Designing a nanobody against a Roseomonas mucosa mechanosensitive ion channel

An alanine, exposed on a strand between a leucine and an arginine, sits at the heart of this binding site. Around it lie nonpolar side chains from a helix and neighboring strands, a few charged groups, and loops containing proline. The target is a mechanosensitive ion channel from Roseomonas mucosa, possibly just one domain of it, and the binder is a 112-residue nanobody.

Target sequence: MVEGPSLWSVLAETGAVDPAQPREQVRRVVLATGRDGCVAVLALGEIAPDFAGRPVLLALRMDGQALDPAALRLAVPGEVRGGRSVRDLARLEVLAPGEEPLPVPPGNAERH

Starting nanobody: EVQLVESGGGLVQAGGSLRLSCVASGISIRNGLLAWYRQPPGNERDWVATIILGITFYADSVKGRFTVSRDNAKNTLYLQMNSLEPEDTATYYCWDKLYNIWGQGTLVTVSS

Backbone model:
Amino acid sequence: MVEGPSLWSVLAETGAVDPAQPREQVRRVVLATGRDGCVAVLALGEIAPDFAGRPVLLALRMDGQALDPAALRLAVPGEVRGGRSVRDLARLEVLAPGEEPLPVPPGNAERH
Amino acid sequence: EVQLVESGGGLVQAGGSLRLSCVASGISIRNGLLAWYRQPPGNERDWVATIILGITFYADSVKGRFTVSRDNAKNTLYLQMNSLEPEDTATYYCWDKLYNIWGQGTLVTVSS
Repeated sequence: MVEGPSLWSVLAETGAVDPAQPREQVRRVVLATGRDGCVAVLALGEIAPDFAGRPVLLALRMDGQALDPAALRLAVPGEVRGGRSVRDLARLEVLAPGEEPLPVPPGNAERH
Repeated sequence: EVQLVESGGGLVQAGGSLRLSCVASGISIRNGLLAWYRQPPGNERDWVATIILGITFYADSVKGRFTVSRDNAKNTLYLQMNSLEPEDTATYYCWDKLYNIWGQGTLVTVSS
């Protein structure tokens, strides 16, 4: 059991995405970076309610237990492999074509 | 050079308020998970608050009294501390999760 706000709601409430601009939504990706250097990519249209609306969560509780508030995780449901459910979440970015992601510290990226 | 520098600590009477700042240089703190910790005299470092994007989490002991916020334009993390109690006396540190770096700390002393 995973509990927490949807990733879409977090991005919309913080202004990282514009809910009124579906043309811009379909052009964007979400990069989720974990402390171990793991990066998962989601098309914004996978989670946007006007498109696929997948219930991707920023997990705050798991199996009835509160997660360490400095070691949150992203929960991507309905996948055979867990590689996009980033644990130990450290950064979230929304990027359009031609934008560069923020750098990752050198030592972390090699842990994949 | 990558660093976090806290400021705003000092001596305050119980019931008073302080606002701590944590200025980052050499890295961007936008989109990342940042946290405040505190170390009371003679004790271990305790978690106080976390922010990722616009979502915030607080230790039970400070909930309702402390507010964490982030100003991306100034690359600065804030901790607004209200209704201070002598038990809040500690050195306060900010922490960036992705880079795993700490500031030097700023001392807060709350007198009864």

Residues are numbered sequentially along each chain, not by an antibody convention. Nothing here has been assayed: all structures and effects on binding are computed predictions.

At the outset, binder CDR1 residues N31 and L33 form backbone hydrogen bonds with target L92 and A90, the central alanine. CDR2 covers a nonpolar patch that includes target V10, L60, L72, L89 and L92, while CDR3 reaches from target A70 to P105. Each design makes one substitution in the template, meaning the best sequence so far, and is compared with it.

Design 1. When K97F is modeled in CDR3, the complex is strongly destabilized. In the template, binder K97 lies against target R35, L89 and A90, forms a salt bridge with D88 and hydrogen-bonds to the A70 backbone. Phenylalanine can make neither polar interaction, a likely reason that no reliable binding mode emerges.

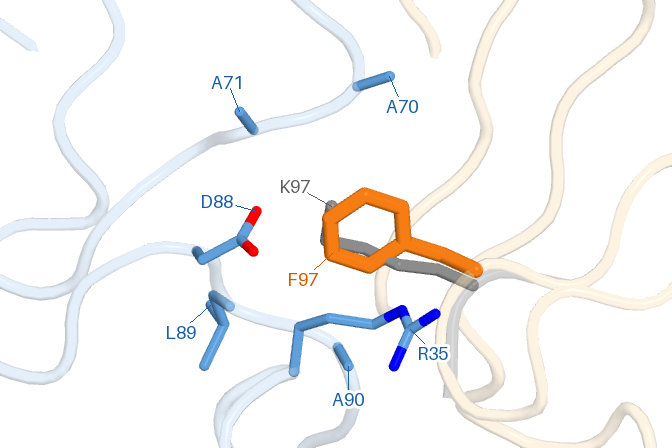
K97F laid onto the template's pose near target R35, A70 and D88, with the old side chain gray, the new one orange and target residues blue. In every panel, a dashed line is a polar contact in that particular model; only those that persist from model to model count as bonds in the text.

Design 2. In terms of predicted binding, I55V in CDR2 is neither a gain nor a loss. Valine keeps isoleucine's contact with target V10 and adds L58, while binder L33 loses touch with target L72. Either branched nonpolar side chain seems adequate here, and the template keeps I55.

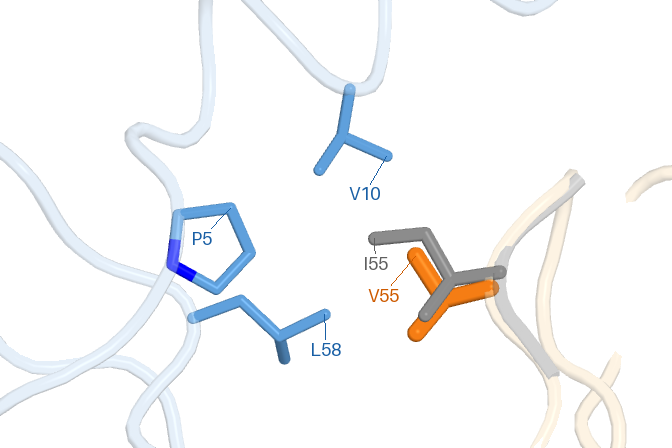
I55V beside target P5, V10 and L58.

Design 3. The CDR1 variant N31E looks about even with the template in the prediction. Like asparagine, glutamate touches target R91 and E93 and holds the backbone hydrogen bond with L92; it also packs against L92 and L102. Elsewhere, gains such as a hydrogen bond from binder K97 to the target L89 backbone accompany losses, including binder T50's hold on target P69. The backbone pairing may matter more than the side chain, and N31 stays.

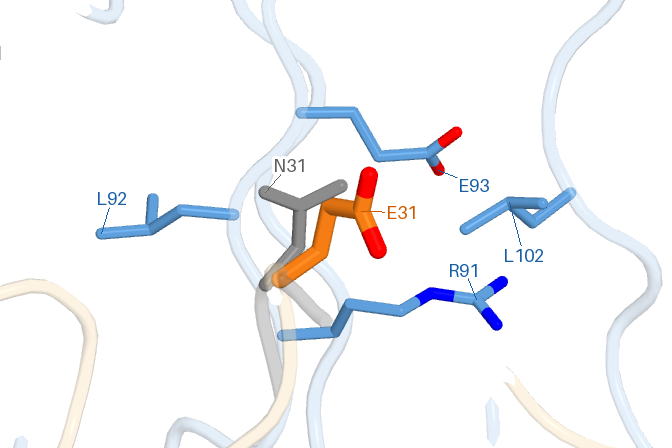
N31E with target R91, L92, E93 and L102.

Design 4. Modeling L33Y in CDR1 destabilizes the complex. Tyrosine preserves leucine's contacts with target L72 and A90, reaches A70 and L89, and hydrogen-bonds to the P69 backbone. However, binder T50 loses its own hydrogen bond and packing with P69, and binder L53 leaves target T14. The large ring appears to win its contacts at its neighbors' expense.

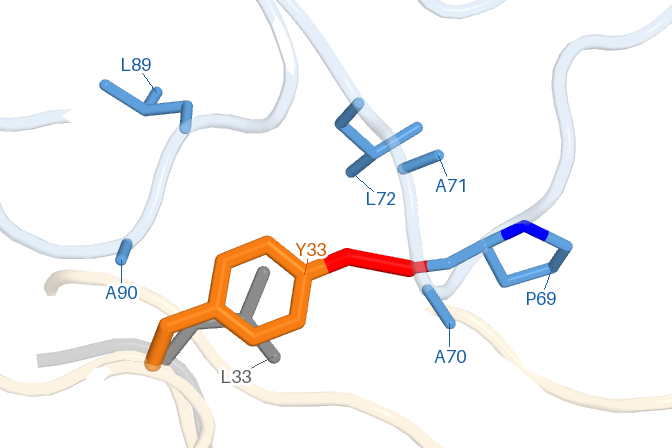
L33Y among target P69, A70, L72, L89 and A90.

Design 5. For predicted binding, L98E in CDR3 is a large step backward. Binder L98 rests against target A90, R91 and P105, and its backbone hydrogen-bonds to N108. The glutamate variant has no dependable placement. Although R91 offers an opposite charge, the leucine probably occupies a largely nonpolar surface, where a carboxylate would pay heavily for shedding water.

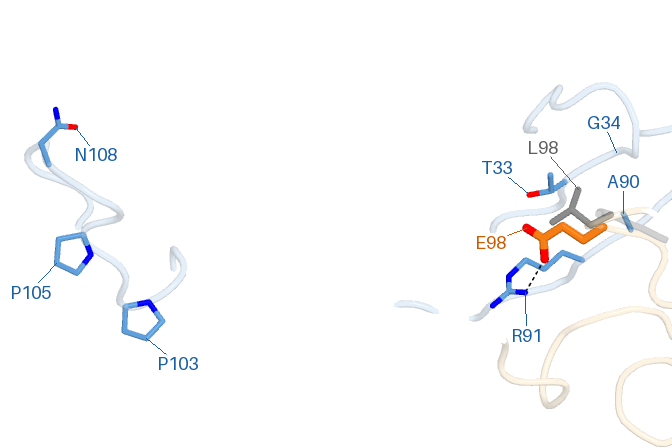
L98E near target A90, R91, P105 and N108.

Design 6. K97R looks like an improvement in the prediction and becomes the template. Arginine keeps the hydrogen bond to the target A70 backbone and the packing on R35 and A90, but gives up the D88 salt bridge and brings its positive charge close to that of R35. Binder S28 and W95 now reach target L102 and A70, respectively, while other contacts lapse, including the bond from binder L98 to target N108. This exchange does not clearly explain the gain, but it suggests that the salt bridge is dispensable.

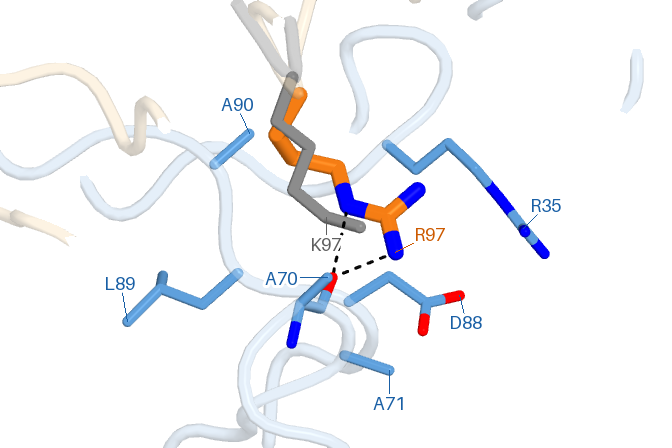
K97R with target R35, A70, D88 and A90.

Design 7. When R97M is modeled, the complex is severely destabilized, and the nanobody finds no convincing position. Methionine is long and flexible and removes the like charge beside target R35, but it cannot replace arginine's hydrogen bond to the A70 backbone. Length alone appears insufficient.

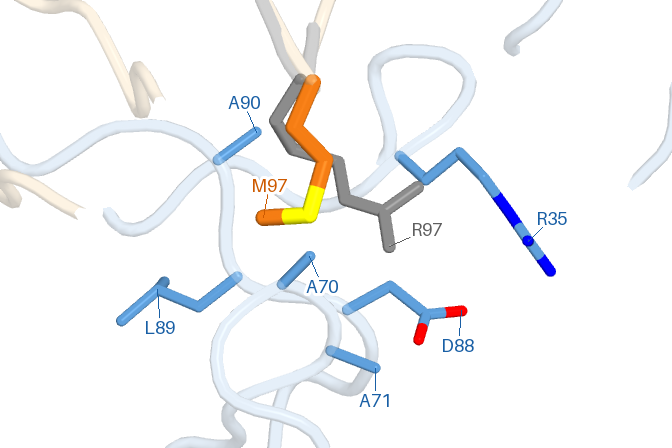
R97M laid onto the template's pose near target R35, A70 and A90.

Design 8. In predicted binding, S28W in CDR1 is a step backward. Tryptophan touches target L102, just as serine does, and binder T50 regains its packing on target P69. The much larger side chain finds no new partner, though the contacts do not show why it fares worse. S28 stays.

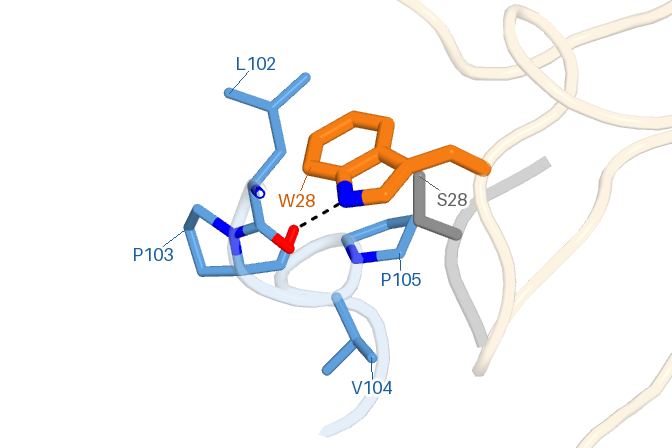
S28W beside target L102, P103, V104 and P105.

Design 9. L33Y, now in the template carrying R97, looks like a major setback in the model. Leucine fits against target L72 and A90, whereas the tyrosine variant this time yields no trustworthy arrangement. Since binder R97 also lies against A90, crowding is a plausible cause. Tyrosine is disfavored in both backgrounds.

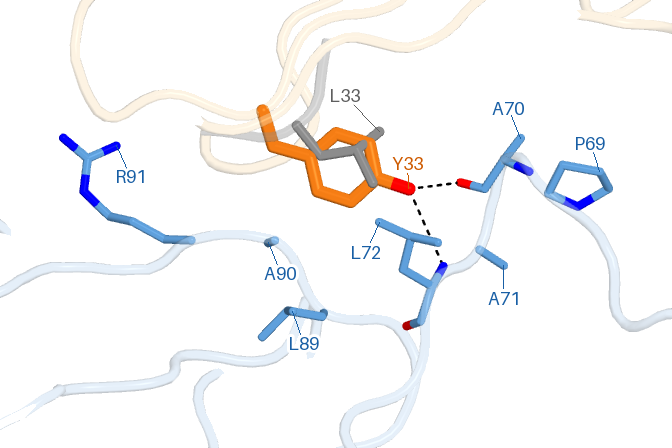
L33Y near target P69, L72, L89 and A90.

Design 10. With L98Y, the modeled complex is greatly destabilized. Tyrosine retains leucine's contacts with target A90, R91 and P105 and adds T33. Binder R97 also picks up target D88, while binder S28 loses target L102. These changes hardly account for so large a drop; the flat, bulky ring may simply fit less well than leucine.

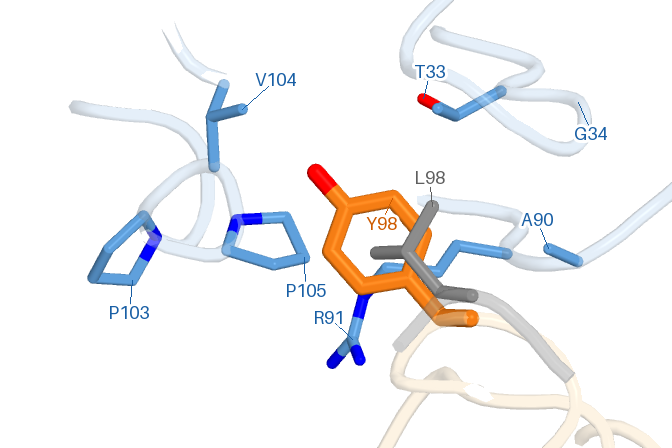
L98Y against target T33, A90, R91 and P105.

Design 11. For binding, I52Y in CDR2 is predicted to be a long step backward. Binder I52 nestles against target L89 and L92, beside the backbone pairing made by CDR1. With tyrosine, no credible complex is obtained. The two leucines probably leave room for a compact aliphatic group but not for a ring tipped with a hydroxyl.

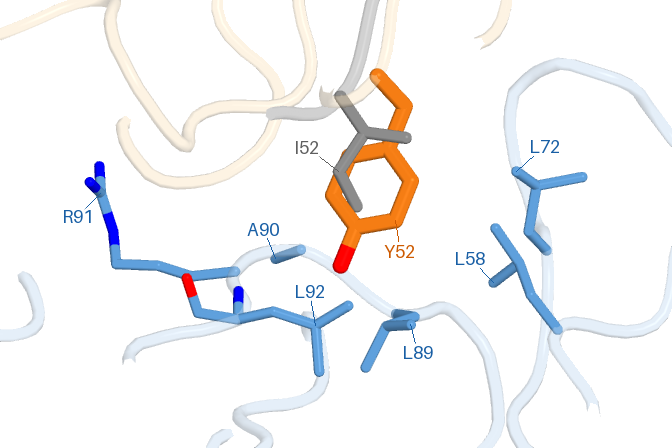
I52Y near target L72, L89 and L92.

Design 12. L98G looks far worse than the template in the prediction, leaving the nanobody's placement uncertain. Glycine removes the side chain that bridges target A90, R91 and P105, and may also loosen CDR3. Bulk therefore cannot be the only difficulty at this position: the space apparently needs filling.

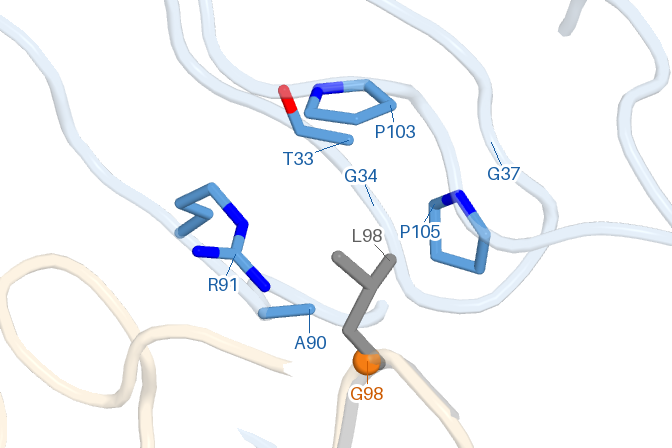
L98G near target A90, R91 and P105.

Design 13. When G54A is modeled in CDR2, the stability of the complex is essentially unaffected. Glycine only grazes target T14, whereas alanine packs against it, and binder L53 recovers its contact with target V10. Such small additions at the rim seem to count for little, and the template keeps G54.

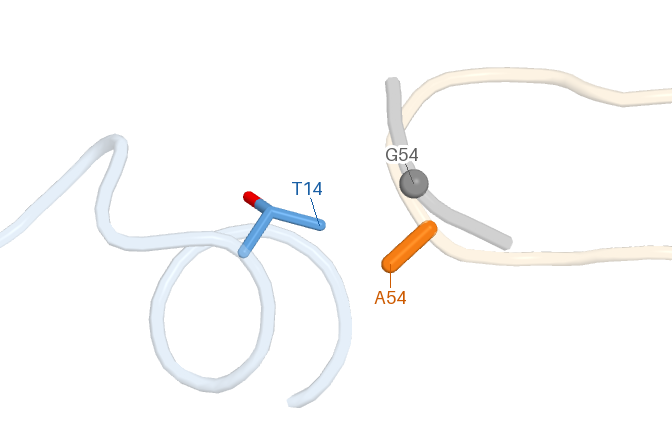
G54A next to target T14.

Design 14. In terms of predicted binding, L98H falls far below the template and gives no well-defined complex. Histidine is near leucine in size, but flat and polar. It is probably a poor replacement against the hydrocarbon surfaces of target A90 and P105.

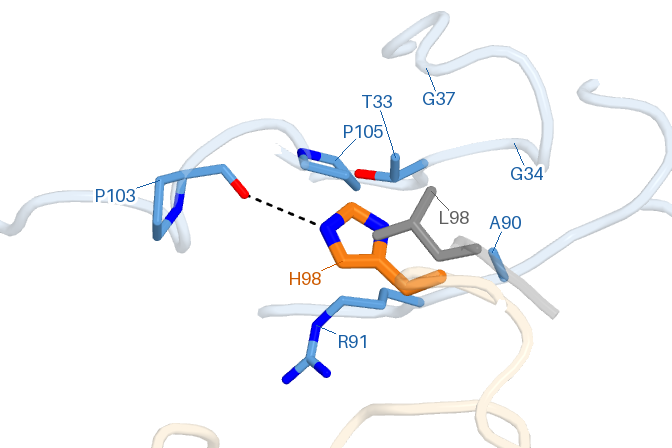
L98H near target A90, R91 and P105.

Design 15. R97I looks like a severe loss in the model, which cannot settle on a binding mode. Isoleucine is shorter than arginine, branches near the main chain and has no side-chain donor for the target A70 backbone. The missing donor, a feature shared with phenylalanine and methionine, is the simplest explanation.

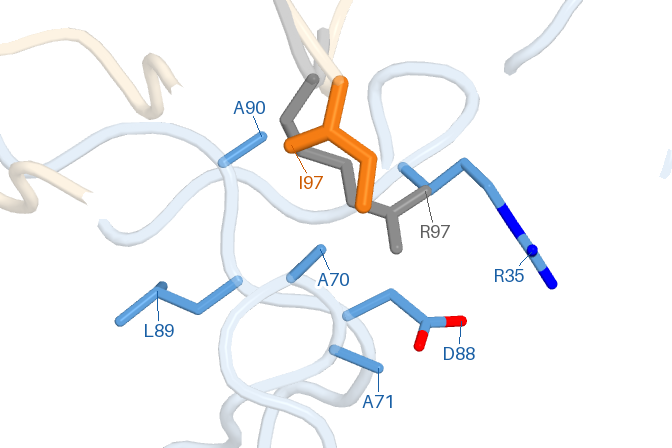
R97I laid onto the template's pose near target R35, A70 and A90.

Design 16. Modeling L98T strongly destabilizes the complex. Threonine hydrogen-bonds to the target A90 backbone and still touches P105, but loses leucine's packing on A90 and R91, while binder S28 parts from target L102. A new hydrogen bond apparently cannot repay the lost nonpolar contact. Taken together, the variants at 98 suggest a need for both leucine's shape and its hydrophobicity.

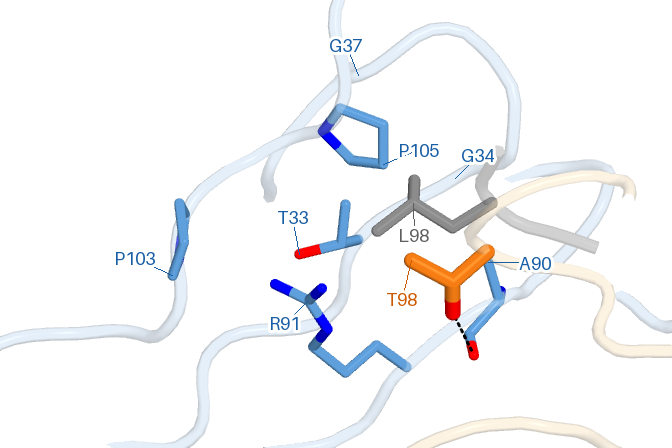
L98T with target A90, R91 and P105.

Design 17. In predicted binding, F57L in CDR2 is an improvement, and it joins R97 in the template. Leucine keeps phenylalanine's contacts with target L60 and L72 and adds P69. Nearby, binder L53 trades target T14 for V10. The smaller, branched side chain may follow this uneven nonpolar patch more closely than a rigid ring can.

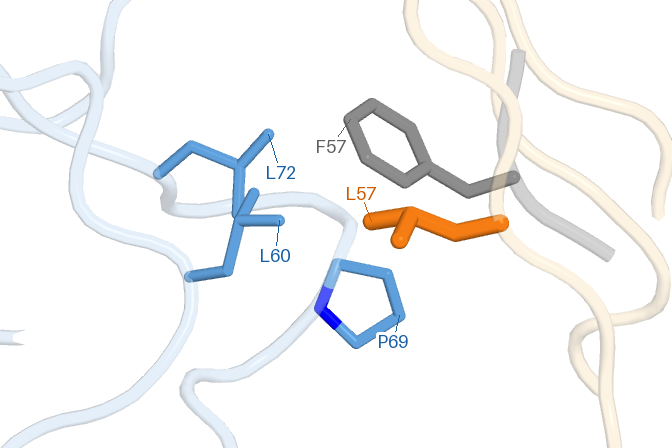
F57L against target L60, P69 and L72.

Design 18. R97F looks like a large step backward in the prediction. The nanobody adopts a different pose, in which phenylalanine lies against target L89 and A90 without arginine's contact with R35 or its hydrogen bond to A70. The ring finds nonpolar company, but the polar anchor seems necessary to hold the original orientation.

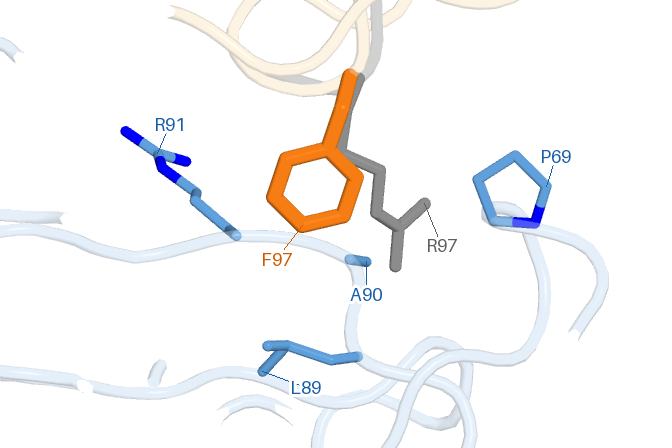
R97F near target P69, L89, A90 and R91, with the template laid onto the new pose.

The best sequence overall is design 17, which carries F57L/K97R. It is predicted to bind far better than the starting nanobody, and its interface is modeled with confidence.

Final nanobody: EVQLVESGGGLVQAGGSLRLSCVASGISIRNGLLAWYRQPPGNERDWVATIILGITLYADSVKGRFTVSRDNAKNTLYLQMNSLEPEDTATYYCWDRLYNIWGQGTLVTVSS

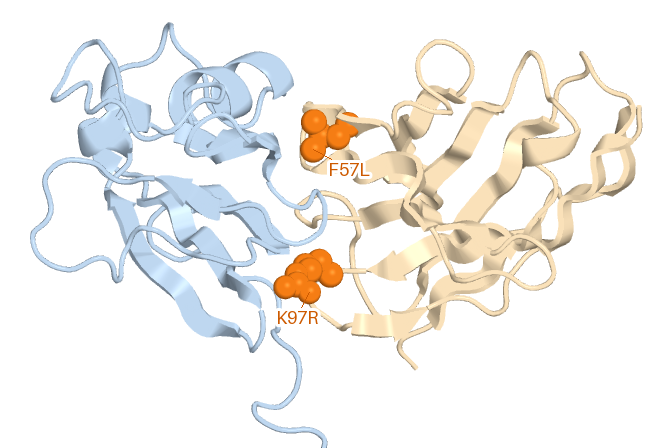
The final complex, with the target pale blue, the binder pale orange and the side chains of F57L/K97R as orange spheres.

Against this target, the predictions favor a binder that pairs its backbone with target A90 and L92, through positions 33 and 31, and supports that pairing from CDR3. Position 97 calls for a long, basic side chain able to hydrogen-bond to the target A70 backbone, with arginine preferred to lysine even without the D88 salt bridge. Position 98 calls for leucine against target A90, R91 and P105.

Compact aliphatic residues are also favored across the nonpolar face: binder L33 against target L72 and A90, I52 against L89 and L92, and L57 against L60, P69 and L72. There is more latitude at the edges, where the binder accepts asparagine or glutamate at 31, glycine or alanine at 54, and isoleucine or valine at 55. The predictions argue against nonpolar residues at 97, against glycine or polar, charged or aromatic replacements at 98, and against large rings at 28, 33 and 52, even when a ring touches more of the target.